# Reading a minibinder's interface with a DUF5071 protein

The target is a DUF5071 domain-containing protein from Flavobacterium. Its site spans helices and loops, offering aromatic side chains, an exposed proline and a patch of glutamates to a helical minibinder of 91 residues.

Target sequence: MRNELQNIFDLIPKEKGDYKRAKNLKNYNVAELKPIIPNLLEWIQDMNWPISGIVAEYLVDNFIEIENEIYPILITVDHIWKWNVINIFKDLIVDEKNIEIIKRIAKNPTEMEKSEELDLLCKEVVEKRKW

Starting binder: GRKITESVLKRKIAFMFKDLFKEVKKELGLGEDVEPAEYLAGFSEEELHELREEVFEEFYEENKEEVSNFSKEEIKEQVKEYIQMYVEALQ

Modelled complex:
Amino acid sequence: MRNELQNIFDLIPKEKGDYKRAKNLKNYNVAELKPIIPNLLEWIQDMNWPISGIVAEYLVDNFIEIENEIYPILITVDHIWKWNVINIFKDLIVDEKNIEIIKRIAKNPTEMEKSEELDLLCKEVVEKRKW
Amino acid sequence: GRKITESVLKRKIAFMFKDLFKEVKKELGLGEDVEPAEYLAGFSEEELHELREEVFEEFYEENKEEVSNFSKEEIKEQVKEYIQMYVEALQ
């Protein structure tokens, strides 16, 4: 039998314009891609990158299976990445740990969170979701 | 008021451009899967210059109070860099 884990790492986009790999993700069941989900989440660190929207769409379509992977991002100091993750998945987040982080930012943001407008996003999300 | 960071400026530019591109796709009957890089691949340098100016003017009109801590020149450069990233994506 082939080692599927070694083959799946070739599926990670290699550069900001790697449309071929990014568009190819949809041809794989998310169960097959579990080891590389953290790498795919890195591609949404900057939504200005040409392929980020394509990668984000795949992650949105499979969010139920991958929500556990966003918690480590939500507790980092990379507030730009946090903003993107919260904004992209705002209608899908259901895990209580993630909800509590968003509620904390909405109520008690740090100055750095305010500087990236994370507090404004989280207040909007809390209101929309009625949390 | 609140001063925004360069990262927030870049986000606002990207957000506005993506909304504009959605409208362009509707007006021209382009498929939903058409990416900005594919659309821009056929643009001449003159067309790119005109696009950058139009995007800047619309962005500035909609956002000038929110981005007041940046000069017009700084904002134009960010618009240029954003569009250039798509121009280079397929090259």
């Amino acid at each position: 039998m082939r080692n599927e884990l070694q083959n799946i790492f070739d599926l990670i986009p290699k550069e900001k314009g790697d449309y071929k790999r990014a568009k190819n993700l949809k041809n794989y069941n998310v169960a097959e891609l579990k080891p590389i989900i953290p790498n795919l989440l890195e591609w949404i660190q900057d939504m200005n990158w040409p392929i980020s929207g394509i990668v984000a769409e795949y992650l949105v379509d499979n969010f139920i299976e991958i929500e556990n992977e966003i918690y480590p991002i939500l507790i980092t100091v990379d507030h730009i990445w946090k903003w993107n993750v919260i904004n992209i998945f705002k209608d899908l987040i259901v895990d209580e740990k993630n909800i509590e982080i968003i509620k904390r930012i909405a109520k008690n943001p740090t100055e750095m969170e305010k500087s990236e407008e994370l507090d404004l996003l989280c207040k909007e999300v809390v209101e929309k979701r009625k949390w | 008021g609140r001063k925004i960071t360069e990262s927030v400026l870049k986000r606002k530019i990207a957000f506005m451009f993506k909304d504009l591109f959605k409208e362009v796709k509707k007006e021209l009957g382009l498929g939903e899967d058409v990416e900005p890089a594919e659309y821009l691949a056929g643009f001449s340098e003159e067309e790119l210059h005109e696009l950058r100016e139009e995007v800047f003017e619309e962005f500035y009109e909609e956002n000038k109070e929110e981005v007041s801590n940046f000069s017009k020149e700084e904002i134009k450069e960010q618009v240029k860099e954003y569009i250039q990233m798509y121009v280079e994506a397929l090259q």

At the start, the binder's first helix faces target Trp83, Glu116 and Glu117, its fourth helix lies along the target loop from Asn48 to Pro50, and its second meets target Tyr19 and Lys23. All structures here are models, and every effect on binding is computed rather than measured.

## Y82I

What happens when Tyr82, in the binder's fourth helix, becomes isoleucine? The mutation is computed to be favorable, and this design becomes the running best. Either side chain rests against target Asn48, but the surroundings shift. Binder Lys10 and Ala14 now reach Asn48 while Met85 leaves it, and Lys10 forms a salt bridge with target Asp46. Removing the ring may let the first helix settle closer.

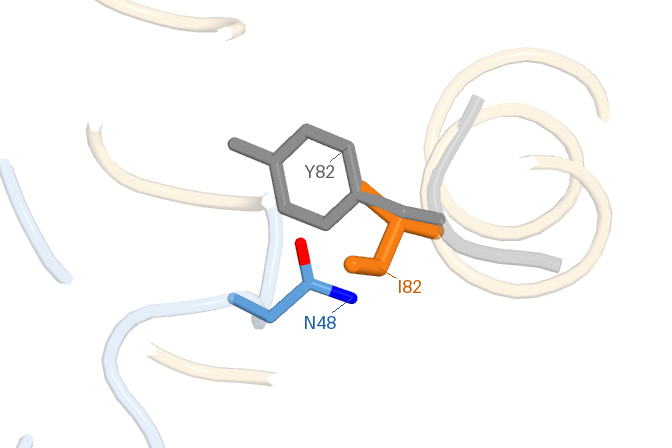
Y82I beside target Asn48, with the old side chain gray, the new one orange and the target blue. Throughout, dashed lines are the polar contacts of just the one model drawn; the discussion ignores those that don't recur across predictions.

## I82F

How does phenylalanine fare at the same position? I82F is computed to be unfavorable, so isoleucine stays. Binder Phe82 still touches target Asn48, but binder Lys10 loses its contacts with target Asp46 and Asn48. Since phenylalanine lacks tyrosine's hydroxyl, their shared bulk is the likelier difficulty.

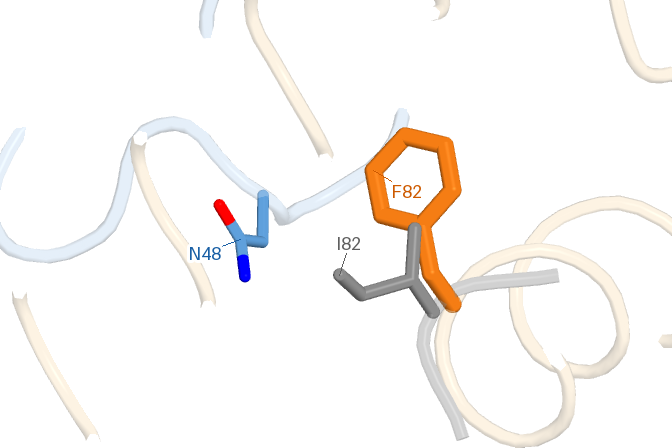
I82F beside target Asn48.

## S71T

Does it matter whether binder loop residue 71 is serine or threonine? S71T is computed to be neutral and is not kept. Neither side chain makes lasting contact with the target.

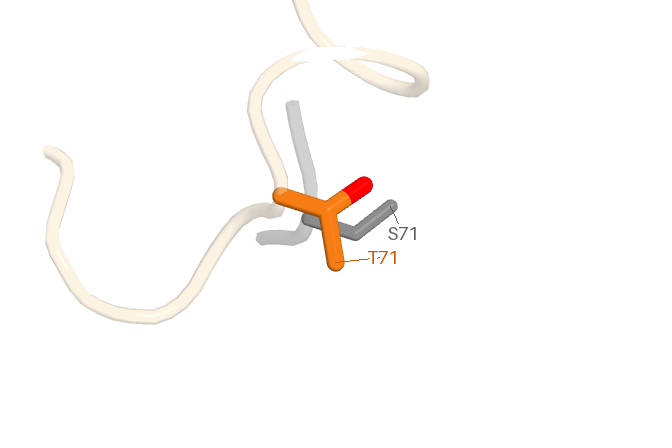
S71T, with no target residue near enough to draw.

## A14G+E66R

What follows from glycine in the binder's first helix and a charge reversal in its third? A14G+E66R is computed to be favorable, and both mutations carry forward. Binder Arg66 forms a salt bridge with target Glu117, which the like-charged glutamate did not engage. Binder Gly14 only grazes target Asn48, where alanine made closer contact.

Meanwhile, binder Lys10 trades its earlier contacts for a backbone hydrogen bond with Asn48, and binder Asp33 loses its backbone hydrogen bond with target Lys23. Better charge matching or extra room could explain the gain, but the pair does not separate them.

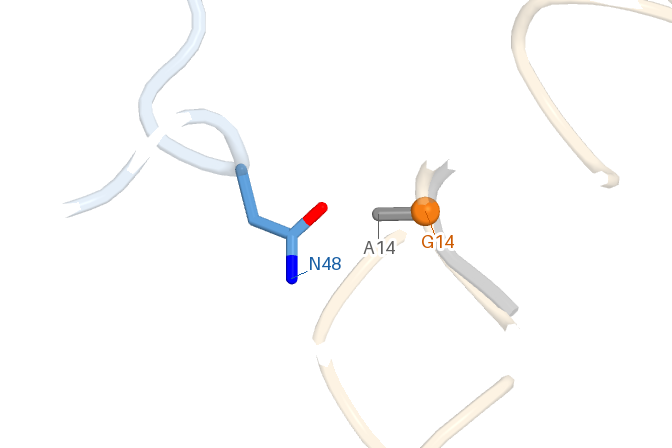
A14G beside target Asn48.

## A89Q

What if Ala89, late in the binder's fourth helix, becomes glutamine? This design is computed to be unfavorable and is set aside. Glutamine keeps the contact with target Pro50, reaches target Gly17 and Tyr19, and hydrogen-bonds to the Gly17 backbone. Binder Asp33 and Glu35 also gain contact with target Lys23, but binder Leu90 leaves Tyr19. Fitting a long polar side chain here may cost more than the added contacts return.

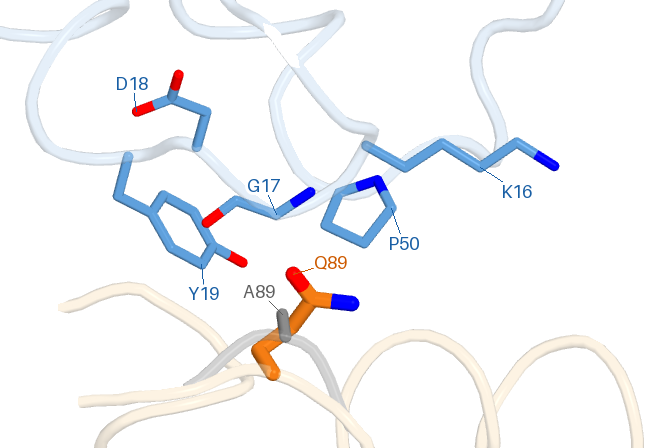
A89Q among target Lys16, Gly17, Asp18, Tyr19 and Pro50.

## E6L+M16A+H49E+Y86H

How do mutations spread across the binder's first, third and fourth helices add up? The combination is computed to be favorable, and all four join the running best. Only position 86 steadily touches the target, with histidine lying against target Pro50 as tyrosine did. Its binder neighbor Met85 shifts from target Trp49 to Asn48. These contacts do not explain the gain, and no single mutation can claim it.

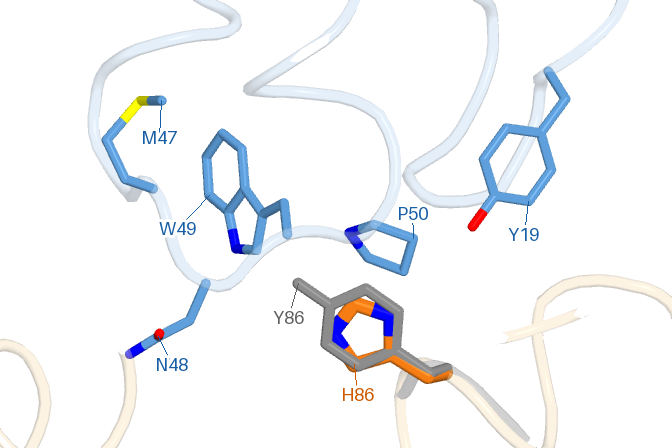
Y86H near target Tyr19, Met47, Asn48, Trp49 and Pro50.

## R11S+K18F+A89L+L90K

What comes of changing two basic residues in the first helix and two residues near the binder's end? The result is computed to be strongly unfavorable, and none is kept. Binder Arg11 had lain against target Trp83, hydrogen-bonded to the Glu116 backbone and paired with Glu117. Serine replaces all this with a hydrogen bond to target Asn84.

Binder Phe18 touches target Gly53 but lacks lysine's bond to the target's Met47 backbone. Binder Leu89 adds contact with target Gly17, while the new Lys90 loses target Tyr19. Losing arginine's combination of reach and charge is a plausible cause, though it is not isolated.

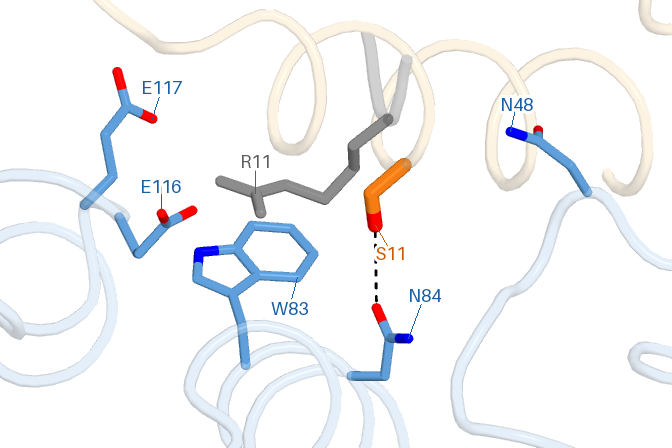
R11S among target Asn48, Trp83, Asn84, Glu116 and Glu117.

## L90D

What does aspartate do in place of Leu90, in the binder's terminal loop? The effect is computed to be negligible, and leucine stays. The contact with target Tyr19 disappears, as does the salt bridge from binder Glu38 to target Lys23, suggesting that neither is essential.

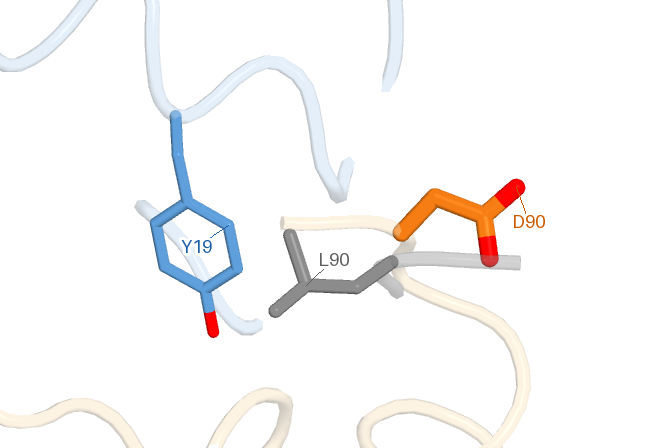
L90D beside target Tyr19.

## R66L+I82N

Where does the design stand with leucine at binder position 66 and asparagine at 82? It is computed to be about level with the running best, which stays unchanged. Leucine gives up the salt bridge to target Glu117, and asparagine only brushes target Asn48. Unless the mutations offset each other, that bridge is dispensable, and avoiding a ring at 82 matters more than close contact.

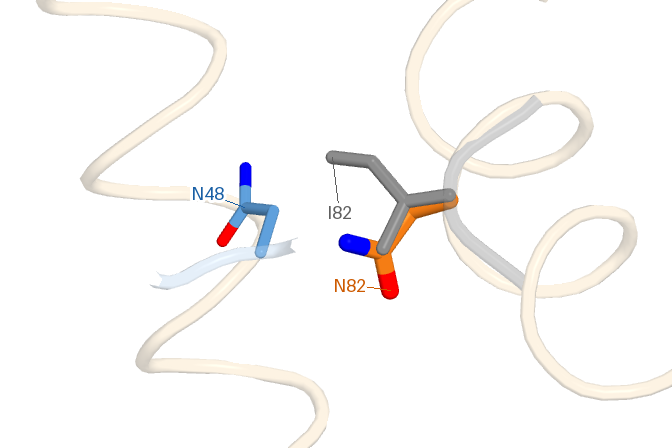
I82N beside target Asn48.

## R11Y+E35K+E38D+I82F

What about aromatic residues at binder positions 11 and 82, with changes to two glutamates around the start of the second helix? This set is computed to be strongly unfavorable and is dropped. Binder Tyr11 touches target Ile80 and Trp83 but lacks arginine's polar links to Glu116 and Glu117. Binder Lys35 keeps target Ile54 while losing Tyr19 and Lys23, and the binder's shorter Asp38 no longer bridges to Lys23. I82F is already unfavorable alone, so several costs may accumulate.

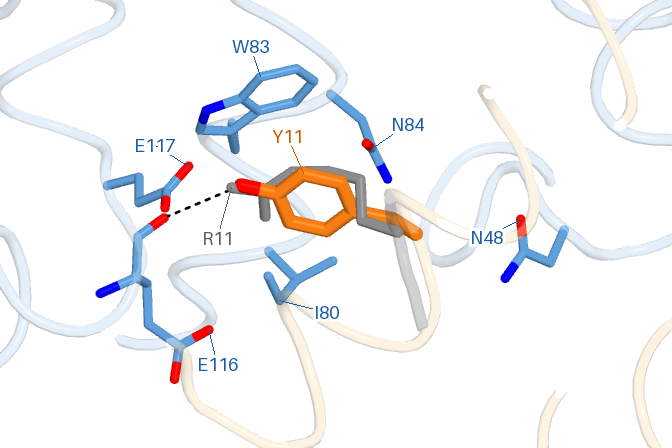
R11Y among target Asn48, Ile80, Trp83, Asn84, Glu116 and Glu117.

## V8T+A89Q

How does threonine in the binder's first helix combine with glutamine at 89? Together they are computed to be unfavorable, so neither is retained. Binder Thr8 stays against target Glu117 and turns valine's contact with Glu116 into hydrogen bonding, but binder Ser7 and Arg11 lose their own bonds to Glu116. Binder Gln89 again bonds to the target's Gly17 backbone. A89Q alone could account for the outcome, leaving threonine's effect uncertain.

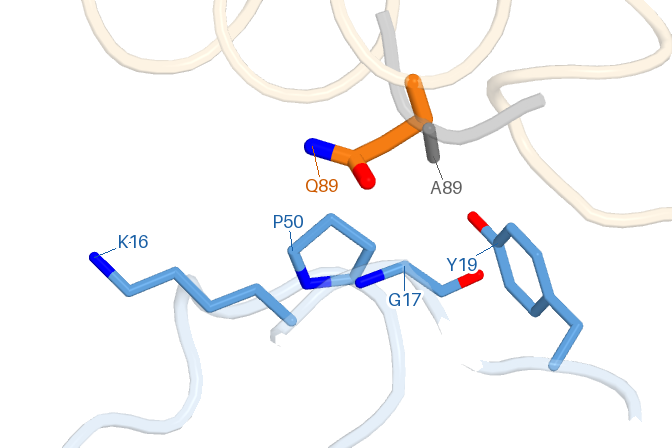
A89Q near target Lys16, Gly17, Tyr19 and Pro50.

## L90I

Does moving the side-chain branch at binder position 90 change anything? L90I is computed to be neutral and is not adopted. Isoleucine loses leucine's contact with target Tyr19, as aspartate does, again suggesting that this contact contributes little.

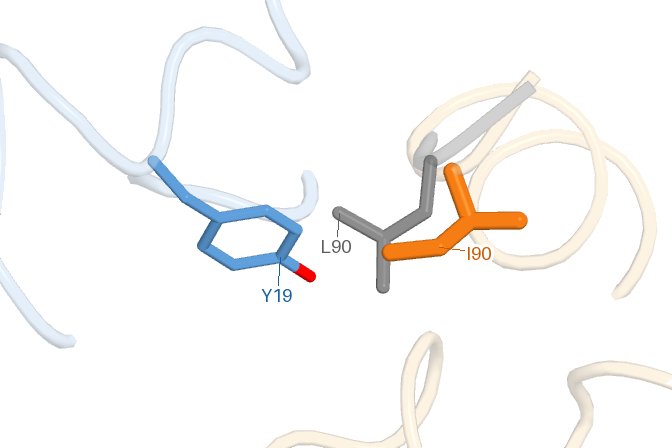
L90I beside target Tyr19.

## K12R+A89M

What is the effect of arginine at binder position 12 with methionine at 89? The pair is computed to be unfavorable, and the running best stands. Arginine preserves lysine's salt bridge from the first helix to target Glu117. Methionine touches target Gly17 and Pro50, but binder positions 89 and 90 both lose target Tyr19. Together with the glutamine result, this suggests that size matters at 89, although K12R may contribute.

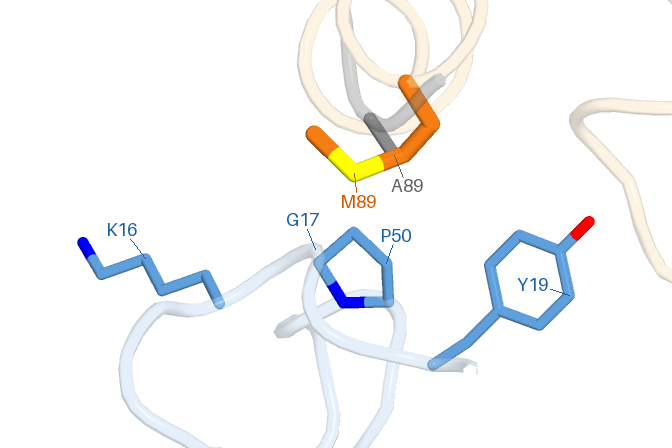
A89M near target Lys16, Gly17, Tyr19 and Pro50.

## K10Q

What if Lys10, in the binder's first helix, becomes uncharged glutamine? Binding is computed to be essentially unchanged, and lysine remains. The backbone hydrogen bond with target Asn48 survives, consistent with an interaction that needs no side-chain charge.

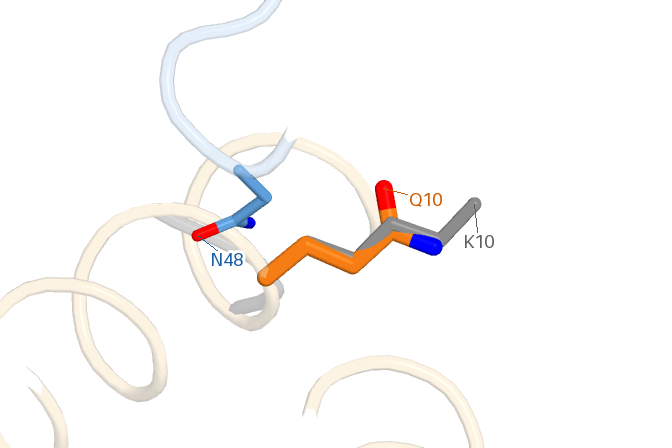
K10Q beside target Asn48.

## G14A+F15K+M85N+L90F

How does the binder respond to two mutations in its first helix and two near its end? The design is computed to be strongly unfavorable and is discarded. Binder Lys15 loses phenylalanine's contact with target Trp83, and binder Asn85 scarcely reaches target Asn48 and Pro50, where methionine sat snugly. Binder Ala14 meets Asn48 again as the backbone bond from Lys10 disappears, and binder Phe90 misses target Tyr19. Lost nonpolar contact at 15 and 85 is a reasonable explanation, but neither is tested alone.

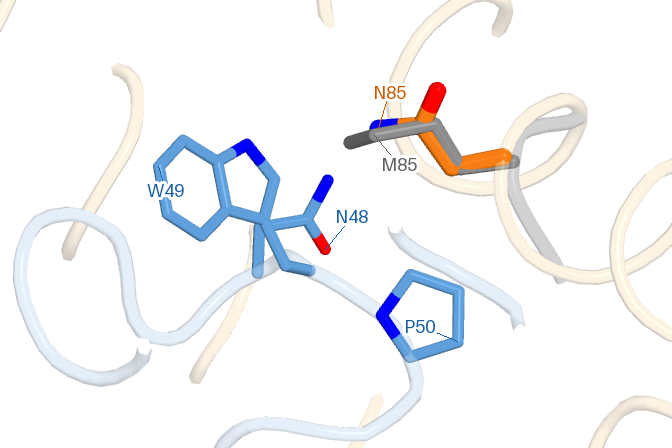
M85N beside target Asn48, Trp49 and Pro50.

## R11F+K12R+D33Y+E38S

What results from changing binder positions 11 and 12 along with loop residue Asp33 and second-helix Glu38? These mutations are computed to be strongly unfavorable and are not carried forward. Binder Phe11 keeps the contact with target Trp83 but loses the polar links to Glu116 and Glu117, while binder Arg12 maintains the existing bridge to Glu117. Binder Tyr33 and Ser38 give up, respectively, a faint contact and a salt bridge with target Lys23. An arginine next door apparently cannot make up for these combined losses.

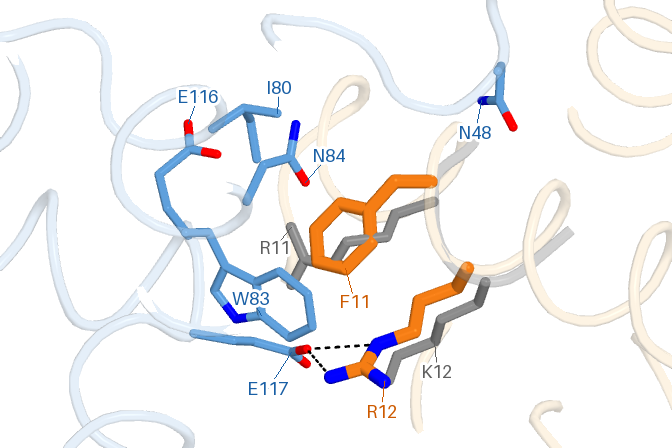
R11F+K12R among target Asn48, Ile80, Trp83, Asn84, Glu116 and Glu117.

## E6L+A14G+M16A+H49E+E66R+Y82I+Y86H

The best design overall carries these seven mutations. It is computed to be far more favorable than the start, and its interface is predicted with confidence.

Final binder: GRKITLSVLKRKIGFAFKDLFKEVKKELGLGEDVEPAEYLAGFSEEELEELREEVFEEFYEENKERVSNFSKEEIKEQVKEIIQMHVEALQ

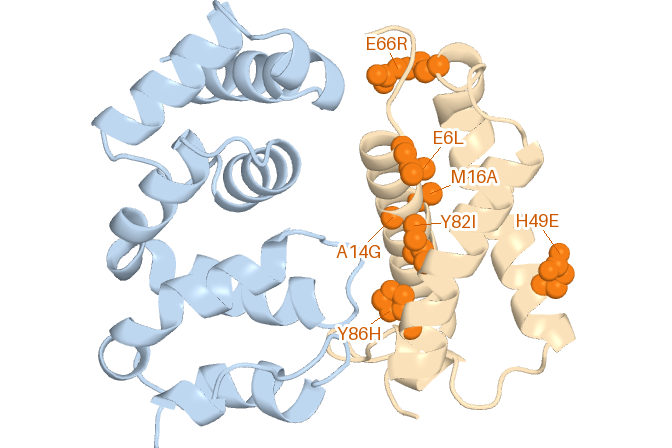
The final complex, with the target pale blue, the binder pale orange and side chains that differ from the start as orange spheres.

What, then, does this target want? The predictions favor a first helix that serves both target Trp83 and the acidic Glu116 and Glu117. Binder Arg11 does both jobs, supported by nonpolar Phe15 and Val8, basic Lys12, and hydrogen bonds from Ser7 and nearby Thr5. Every design replacing Arg11 or Phe15 is computed to be strongly unfavorable, though each carries other mutations.

Along the target loop from Asn48 to Pro50, the predictions favor modest bulk: isoleucine rather than an aromatic ring at binder position 82, and alanine rather than a long side chain at 89. Binder Gly14, Met85 and His86 belong to the favored arrangement, with their separate contributions unresolved. Binder positions 10, 71 and 90 tolerate the substitutions tried. Above all, the models argue against enlarging positions 82 and 89, or giving up the arginine at 11 for a side chain that does only part of its job.